Q: Which surface of ClpS, the Clp protease adapter protein of Helicobacter pylori, does this antibody Fv cover?

Target: MKMYNIPTPTMAQVIMVDDPITTTEFVISALRDFFDKSLEEAKALTSSIHRDGEGVCGVYPYDIARHRAAWVRDKAKALEFPLKLLVEEIK

Starting design: VH: QVQLVQSGAEVKKPGASVKVSCKAFGYTFTGNYIHWVRQAPGQGLEWVGWINPNKGNARYAQKFQGRVTMTRDTSISTAYMELSRLRSDDTAVYYCARAGWLSIDQLISWGQGTMVTVSS VL: DIQMTQSPSSVSASVGDRVTIACQASQYVDDEINWYQQRPGKAPQLLIYKSSTLHSGVPSRFSGSGSGTDFTLTINSLQPEDFATYYCQQYYVFPMTFGGGTKLEIK

Structure prediction before any mutation:
Amino acid sequence: MKMYNIPTPTMAQVIMVDDPITTTEFVISALRDFFDKSLEEAKALTSSIHRDGEGVCGVYPYDIARHRAAWVRDKAKALEFPLKLLVEEIK
Amino acid sequence: QVQLVQSGAEVKKPGASVKVSCKAFGYTFTGNYIHWVRQAPGQGLEWVGWINPNKGNARYAQKFQGRVTMTRDTSISTAYMELSRLRSDDTAVYYCARAGWLSIDQLISWGQGTMVTVSS
Amino acid sequence: DIQMTQSPSSVSASVGDRVTIACQASQYVDDEINWYQQRPGKAPQLLIYKSSTLHSGVPSRFSGSGSGTDFTLTINSLQPEDFATYYCQQYYVFPMTFGGGTKLEIK
């Protein structure tokens, strides 16, 4: 019988950065569609991002975090919004 | 018009700290992120971190995490970068730069640079 | 972090020449590349953003192209003030990273 060391997935947080151009409507939609937030959670987080300058959208395995952040960034870019998302490893 | 004026050159010993200032003129200081970028002699550019002058939140490149602190004083439109536990490979020109309105990642206005020399 | 590789590291050229500088990202960065010019003893200045859009006030002899991983900066009809070091910078994946630079020298 062989025993394998299965690599532990690196977890990452997705951080959304506030900006003066991206609309509240877009942010709420993105949080619901790509970060699995309820409408009330999305509204609260949107207010928090504006208040604090940034906020955590979710925590995922690194590759998933990158993928979700990239989808939101691509959507924002198509609408000419400068929305920035960061993917930061949790150690 | 837009101008970022940095504090003067510093000579430090290993283990010391340095605090570089960056005073903004010609725009609303709180309206744009301030970045810090360094350049060792004869070398390329290296991003150190950014600060949101309005909210005061900052983020740093991983290699500086735990050694760098970025702050600001909005009453005098001035950003600061403090780097502690200095070592010889921290010798560099340190630039502050203002982000653009269209993207936090466009460095549209740069200070003149501050030479920090770390030698024993 | 994404590594940005510039080539050549230096190039000698004459006034009036056409010069092309390459920048390659270690992974996909879409079109999210900026280019900076740094004259000797000066701070960098933004030339191009989003791979190909000239920053305000930049002469039309500068142009940029590319997407994905391969990018170029082209300077048509070099002027004396163009002799400088040029840096590409990606901002697709945090943190932003710069290329090692290409020094353009007068022949």
């Amino acid at each position: 019988m062989k025993m394998y060391n299965i690599p532990t997935p690196t977890m990452a947080q997705v951080i959304m950065v506030d900006d003066p151009i991206t609309t509240t409507e877009f942010v709420i939609s993105a949080l619901r569609d790509f970060f699995d937030k309820s409408l009330e959670e999305a509204k609260a987080l949107t207010s928090s991002i504006h208040r604090d300058g940034e906020g955590v959208c979710g925590v995922y395995p690194y590759d998933i975090a990158r993928h979700r952040a990239a989808w939101v960034r691509d959507k924002a870019k198509a609408l000419e919004f400068p929305l920035k998302l960061l993917v930061e490893e949790i150690k | 018009q837009v101008q970022l004026v940095q504090s003067g050159a510093e000579v430090k010993k290993p283990g010391a700290s340095v605090k570089v200032s960056c005073k903004a003129f010609g725009y609303t200081f709180t309206g744009n992120y301030i970045h810090w970028v360094r350049q060792a002699p004869g070398q390329g550019l290296e991003w150190v971190g950014w600060i949101n002058p309005n909210k005061g939140n900052a983020r740093y490149a991983q290699k500086f995490q735990g050694r760098v602190t970025m702050t600001r004083d909005t009453s005098i439109s001035t950003a600061y970068m403090e780097l502690s536990r200095l070592r010889s490979d921290d010798t560099a020109v340190y630039y502050c730069a203002r982000a653009g309105w269209l993207s936090i990642d466009q460095l549209i206005s740069w200070g003149q640079g501050t030479m920090v020399t770390v030698s024993s | 972090d994404i590594q940005m590789t510039q080539s050549p590291s230096s190039v000698s050229a004459s006034v009036g020449d056409r010069v092309t500088i390459a920048c390659q990202a270690s992974q996909y960065v879409d079109d999210e590349i900026n280019w900076y010019q740094q004259r000797p003893g000066k701070a960098p200045q933004l030339l191009i953003y989003k791979s190909s859009t000239l920053h305000s006030g930049v002469p039309s002899r500068f142009s940029g192209s590319g997407s994905g991983t391969d990018f170029t900066l082209t300077i048509n009809s070099l002027q004396p003030e163009d002799f400088a070091t040029y840096y590409c910078q990606q901002y697709y994946v945090f943190p932003m990273t710069f290329g090692g630079g290409t020094k353009l020298e007068i022949k």

A: It covers strands carrying I15, E54, K84, L86 and E88, and a neighbouring helix carrying R66, R73 and K77. Binder residues are marked HC for heavy chain or LC for light chain and numbered sequentially along each, while target residues have no prefix. All structures and outcomes here are computed, and none has been checked by experiment.

Q: The first candidate is HC W101->R/LC E32->D. The tryptophan grazes I21, and the glutamate forms salt bridges with R73 and K77. What happens?

A: Predicted affinity is higher, making this the best design so far. HC R101 rests against P20, and the shorter LC D32 keeps only the bridge to K77. Either replacement could be responsible.

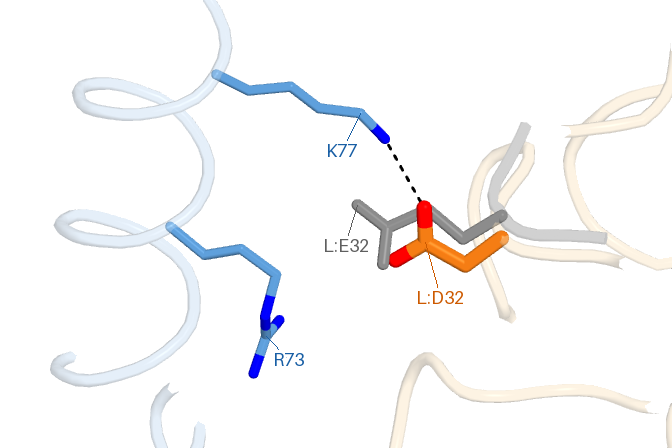
LC E32->D beside R73 and K77, with the old side chain gray, the new one orange and target residues blue. The close-ups each come from a single predicted structure, whose polar contacts are dashed; the discussion ignores those that don't recur across predictions.

Q: What about HC R59->H/HC L102->I/HC D105->Q/LC D31->A? HC R59 pairs with E54 and E88 and touches L86, HC L102 meets I21, and the aspartates pair with K84 and K77, respectively.

A: The modelled interface deteriorates sharply, with no reliable placement of the antibody. Removing several complementary charges together is a plausible cause, though no replacement can be singled out.

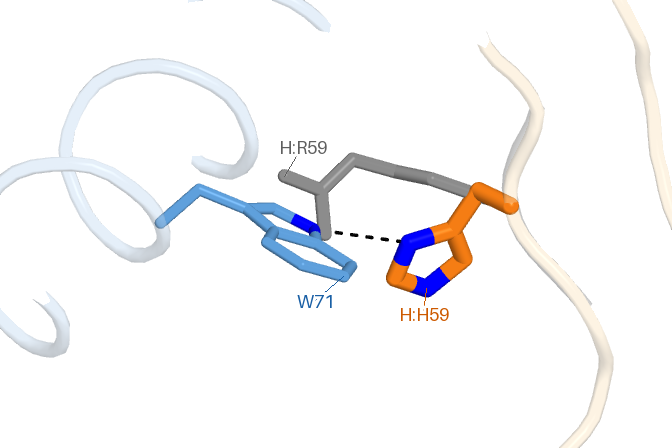
HC R59->H with target W71, the old binder overlaid on the new pose.

Q: HC I104 lies against K84. How does HC I104->P fare?

A: It underperforms badly in silico, and the binding pose becomes uncertain. Proline restricts the backbone, perhaps in a way that this loop cannot accommodate with its present neighbours.

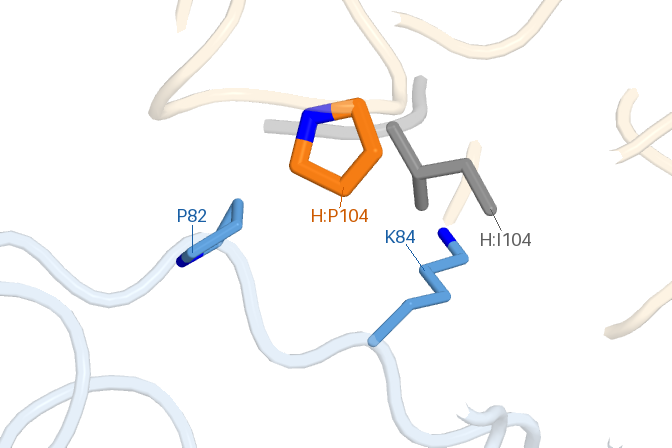
HC I104->P with P82 and K84, the old binder overlaid on the new pose.

Q: Next door, HC D105 sits against K84 and forms a salt bridge with it. What does HC D105->Y do?

A: The modelled interaction gets much weaker, and no dependable pose emerges. The charge is gone, and a bulky ring may also be hard to fit beside K84.

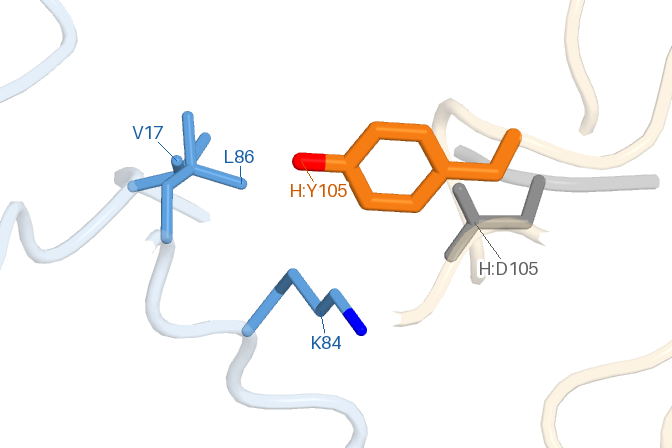
HC D105->Y with V17, K84 and L86.

Q: And HC Y33->F/HC D105->G/LC D30->S/LC I33->L? HC Y33 brushes V17 and G53, HC D105 pairs with K84, LC D30 pairs with K77 near D74, and LC I33 has no steady contact.

A: Predicted affinity is far lower, without a trustworthy pose. Losing acidic partners for both lysines may contribute, as may a loop loosened by glycine.

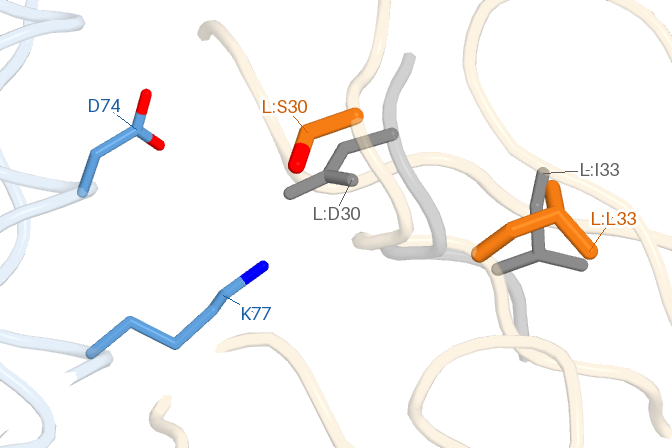
LC D30->S/LC I33->L with D74 and K77.

Q: HC D105->S/LC Y91->F changes two partners of K84, the first bridging to it and the second hydrogen bonding through its backbone. What is the result?

A: The pair is predicted to be harmless, but brings no gain and is not kept. HC S105 hydrogen bonds to K84, while LC F91 retains the backbone bond and touches L86. Elsewhere, HC Y33 gains a bond to E54 and LC D32 loses its bridge to K77. A small polar residue apparently can stand in for the aspartate in this setting.

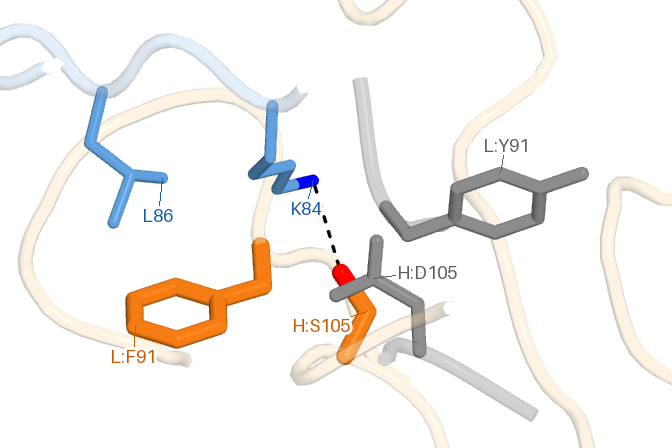
LC Y91->F/HC D105->S with K84 and L86.

Q: LC D30 pairs with K77 but also sits near the like-charged D74. What comes of LC D30->G?

A: Predicted affinity is lower. Glycine hardly reaches K77, and contacts from HC W50 to L86, HC I104 to K84 and LC Q27 to R66 disappear. The lost charge or added flexibility seems to cost more than relief from D74 returns.

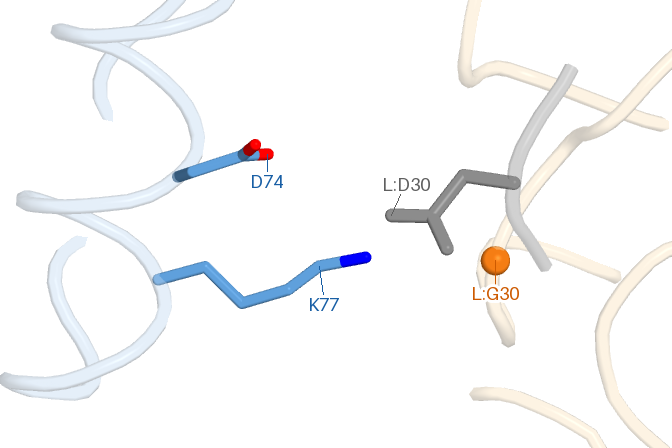
LC D30->G with D74 and K77.

Q: Consider HC L102->F/HC I104->K/LC D30->Y/LC F94->E, where the old residues contact I21, K84, K77 and L86, respectively. How does it do?

A: It is predicted to be very harmful, leaving the pose unresolved. A lysine near K84 could be repelled, and glutamate is a poor match for the nonpolar L86, but the effects cannot be separated.

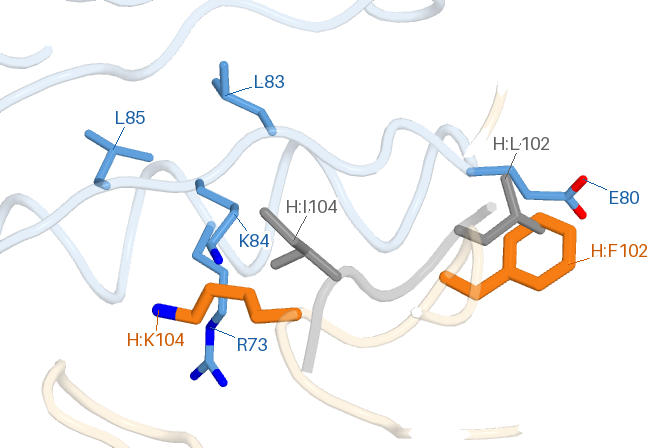
HC I104->K/HC L102->F with R73, E80, L83, K84 and L85, the old binder overlaid on the new pose.

Q: LC Y92 lies along R73 and hydrogen bonds to it. What follows from LC Y92->E?

A: Predicted affinity is about the same, so the tyrosine stays. The glutamate forms salt bridges with R66 and R73, but LC D30 loses its bridge to K77 and HC L102 leaves I21. These gains and losses may cancel.

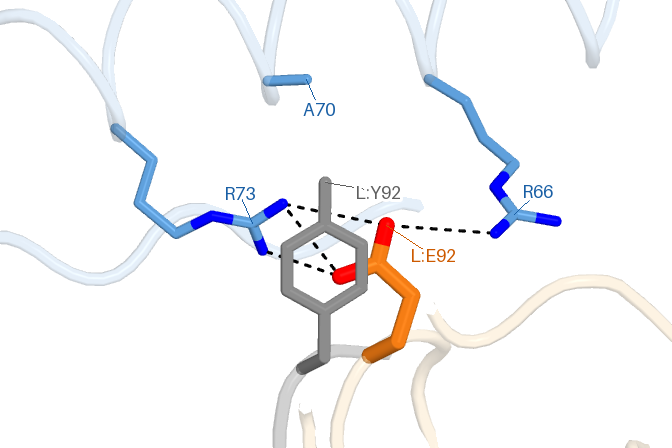
LC Y92->E with R66, A70 and R73.

Q: How about HC I104->P/HC D105->S/LC Y91->F/LC F94->L? The first three old residues contact K84, and LC F94 rests on L86.

A: This candidate outperforms the best design so far in silico and takes its place. HC P104 nestles against V17 and K84, HC S105 only skims K84, and LC F91 leans on that lysine while keeping its backbone bond. LC L94 touches L86 and E88 and makes a backbone-to-backbone hydrogen bond with V87. HC Y33 also gains contacts with V17, G53 and E54.

A closer fit along the target's strands may explain the gain. Since the proline alone is very harmful in the predictions, its effect evidently depends on the accompanying replacements.

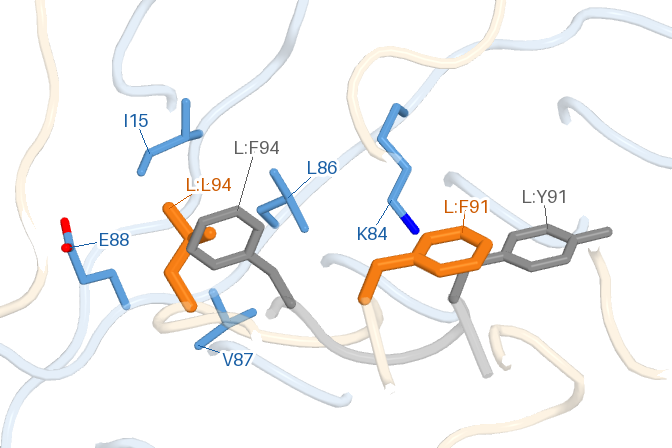
LC F94->L/LC Y91->F with I15, K84, L86, V87 and E88.

Q: With LC L94 now against L86, V87 and E88, what does the reversal LC L94->F show?

A: The modelled interaction is essentially unchanged, and leucine is retained. Phenylalanine also touches E88 and makes the backbone bond to V87, so that bond does not require leucine.

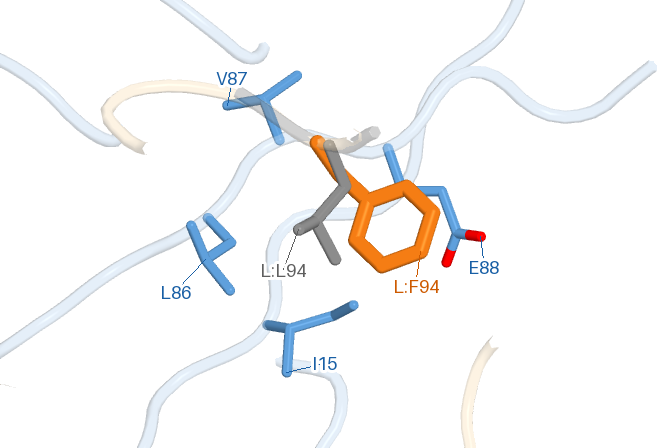
LC L94->F with I15, L86, V87 and E88.

Q: What if that reversal comes within LC D30->G/LC S51->A/LC T53->S/LC L94->F? LC D30 still pairs with K77, while LC S51 and LC T53 have no lasting target contact.

A: Predicted affinity is much lower, and the antibody has no convincing placement. The glycine is the leading suspect, given its earlier result, although the replacements at LC 51 and LC 53 may contribute.

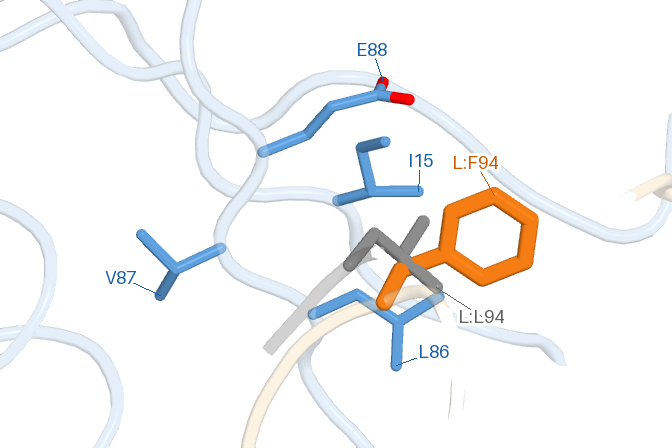
LC L94->F in this combination, with I15, L86, V87 and E88.

Q: Take HC K55->H/HC R59->L/LC Q27->Y/LC L94->V. HC K55 contacts R51 and D52, HC R59 meets I15, E54 and E88, LC Q27 bonds to Y62 and R66, and LC L94 lines L86 through E88. What happens?

A: The modelled interface deteriorates severely, leaving no credible pose. Leucine cannot reproduce the arginine's salt bridges, which may matter, but several parts of the interface change at once.

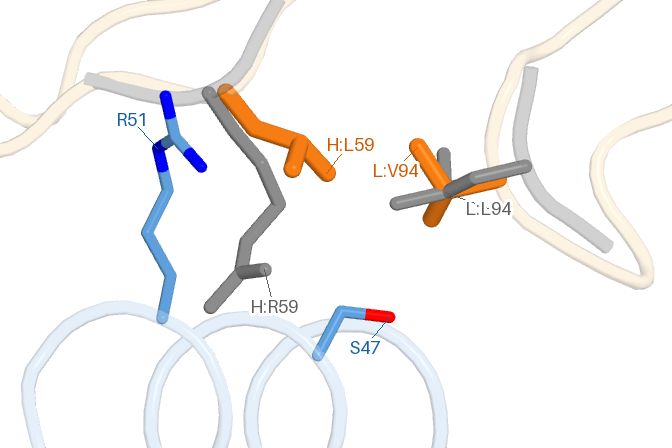
HC R59->L/LC L94->V with S47 and R51, the old binder overlaid on the new pose.

Q: LC I33 makes no consistent contact with the target. What is the effect of LC I33->L alone?

A: It is predicted to be slightly helpful and is carried forward. Leucine also stays off the target, but HC S105 gains a hydrogen bond to K84 and LC F91 shifts its packing from K84 to L86, while HC P104 loses touch with V17. Any benefit is probably indirect, through loop positioning.

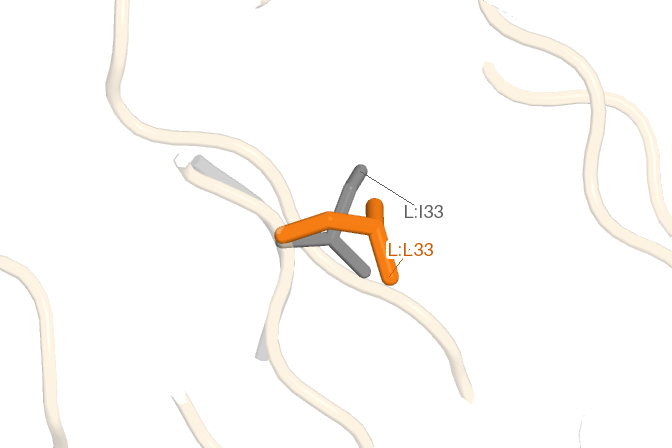
LC I33->L, with no target residue close enough to draw.

Q: HC Q106 likewise has no steady partner on the target. What about HC Q106->D?

A: The modelled interaction gets slightly stronger, and this becomes the best design so far. Aspartate gains no stable contact, and HC Q62 loses a bond to the backbone of E89, so the contacts do not explain the gain.

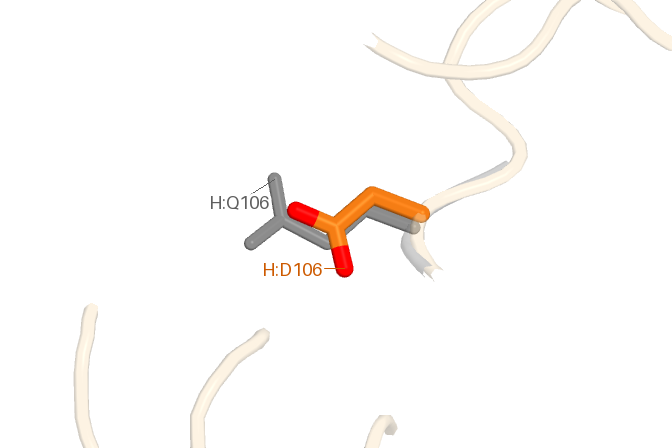
HC Q106->D, with no target residue near enough to show.

Q: HC P104->I/HC S105->D/LC T53->S/LC M96->A changes two residues touching K84 and two without regular target contacts. How does it compare?

A: It performs about equally in silico and is not adopted. HC I104 contacts V17 and K84, and HC D105 restores the salt bridge. Isoleucine with aspartate and proline with serine appear to be alternative ways of holding K84.

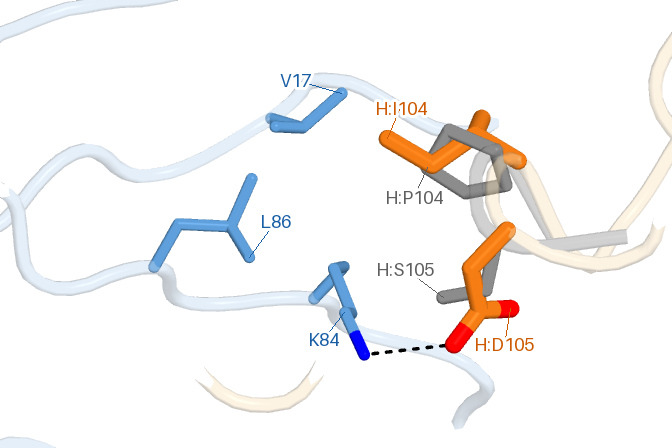
HC P104->I/HC S105->D with V17, K84 and L86.

Q: HC L102 now rests on P20, and LC V29 has no persistent contact. What does HC L102->T/LC V29->L give?

A: Predicted affinity hardly moves, so neither is kept. Threonine touches both P20 and P82, while LC L29 remains off the target. This edge of the site seems not to require a large nonpolar side chain.

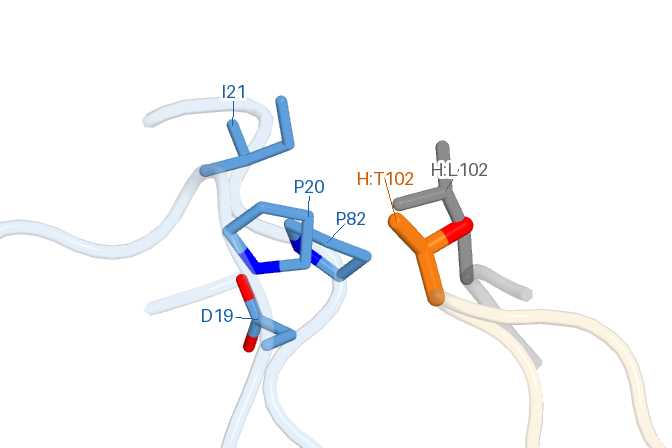
HC L102->T with D19, P20, I21 and P82.

Q: And HC Y33->L/HC R59->K/HC L102->I/HC P104->E? HC Y33 touches V17 and bonds to E54, HC R59 bridges E54 and E88, and the others lie against P20 and K84, respectively.

A: The candidate underperforms by a wide margin in silico, with no well-defined pose. Leucine lacks the tyrosine's hydroxyl, and lysine may not span two glutamates as arginine does, though the blame cannot be assigned.

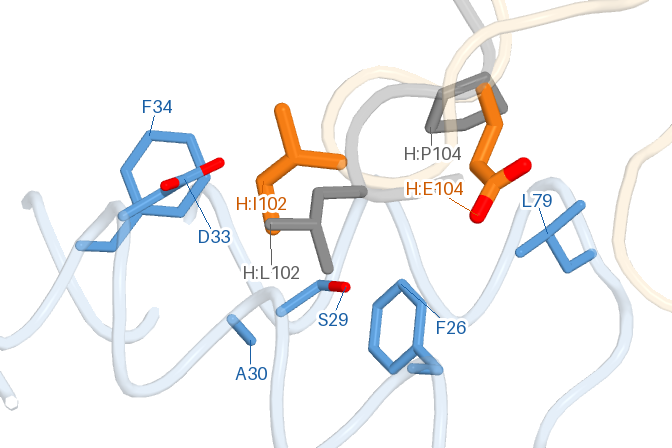
HC L102->I/HC P104->E with target F26, S29, A30, D33, F34 and L79, the old binder overlaid on the new pose.

Q: Which design is best overall?

A: Its sequence is: VH: QVQLVQSGAEVKKPGASVKVSCKAFGYTFTGNYIHWVRQAPGQGLEWVGWINPNKGNARYAQKFQGRVTMTRDTSISTAYMELSRLRSDDTAVYYCARAGRLSPSDLISWGQGTMVTVSS VL: DIQMTQSPSSVSASVGDRVTIACQASQYVDDDLNWYQQRPGKAPQLLIYKSSTLHSGVPSRFSGSGSGTDFTLTINSLQPEDFATYYCQQFYVLPMTFGGGTKLEIK

It carries HC W101->R/HC I104->P/HC D105->S/HC Q106->D and LC E32->D/LC I33->L/LC Y91->F/LC F94->L. Its predicted affinity is far higher than the starting design's, and its interface is modelled with confidence.

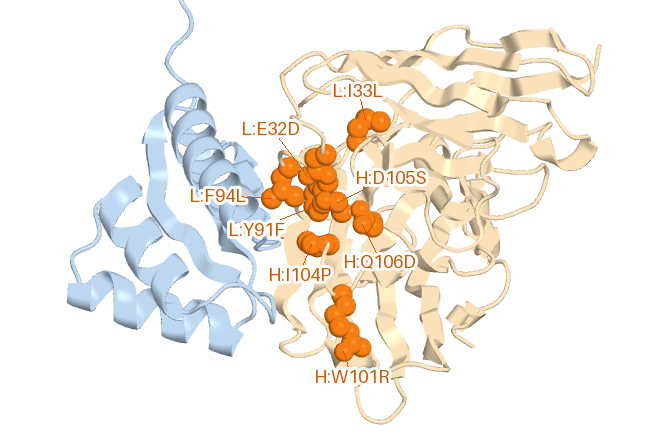
The whole final complex, with the target pale blue, the binder pale orange and side chains that differ from the start as orange spheres.

Q: What does this target want from a binder?

A: The predictions favor nonpolar packing on the strands, flanked by complementary charges. L86 takes aromatic or aliphatic side chains from HC W50, LC F91 and LC L94, with phenylalanine an equal choice at LC 94, and light chain backbone bonds reach K84 and V87. K84 is held by a nonpolar residue at HC 104, serine or aspartate at HC 105 and, in the final design, a salt bridge from LC D32.

On one flank, HC R59 pairs with E54 and E88, and the hydroxyl of HC Y33 also reaches E54. On the other, the acidic LC D30 and LC D31 face K77, LC Q27 bonds to Y62 and R66, and tyrosine or glutamate at LC 92 meets R73.

The predictions disfavor glycine at LC 30, tyrosine at HC 105 and proline introduced alone at HC 104. Every candidate that replaces HC R59 or puts a charge at HC 104 also fares much worse in silico, although those replacements always come with others.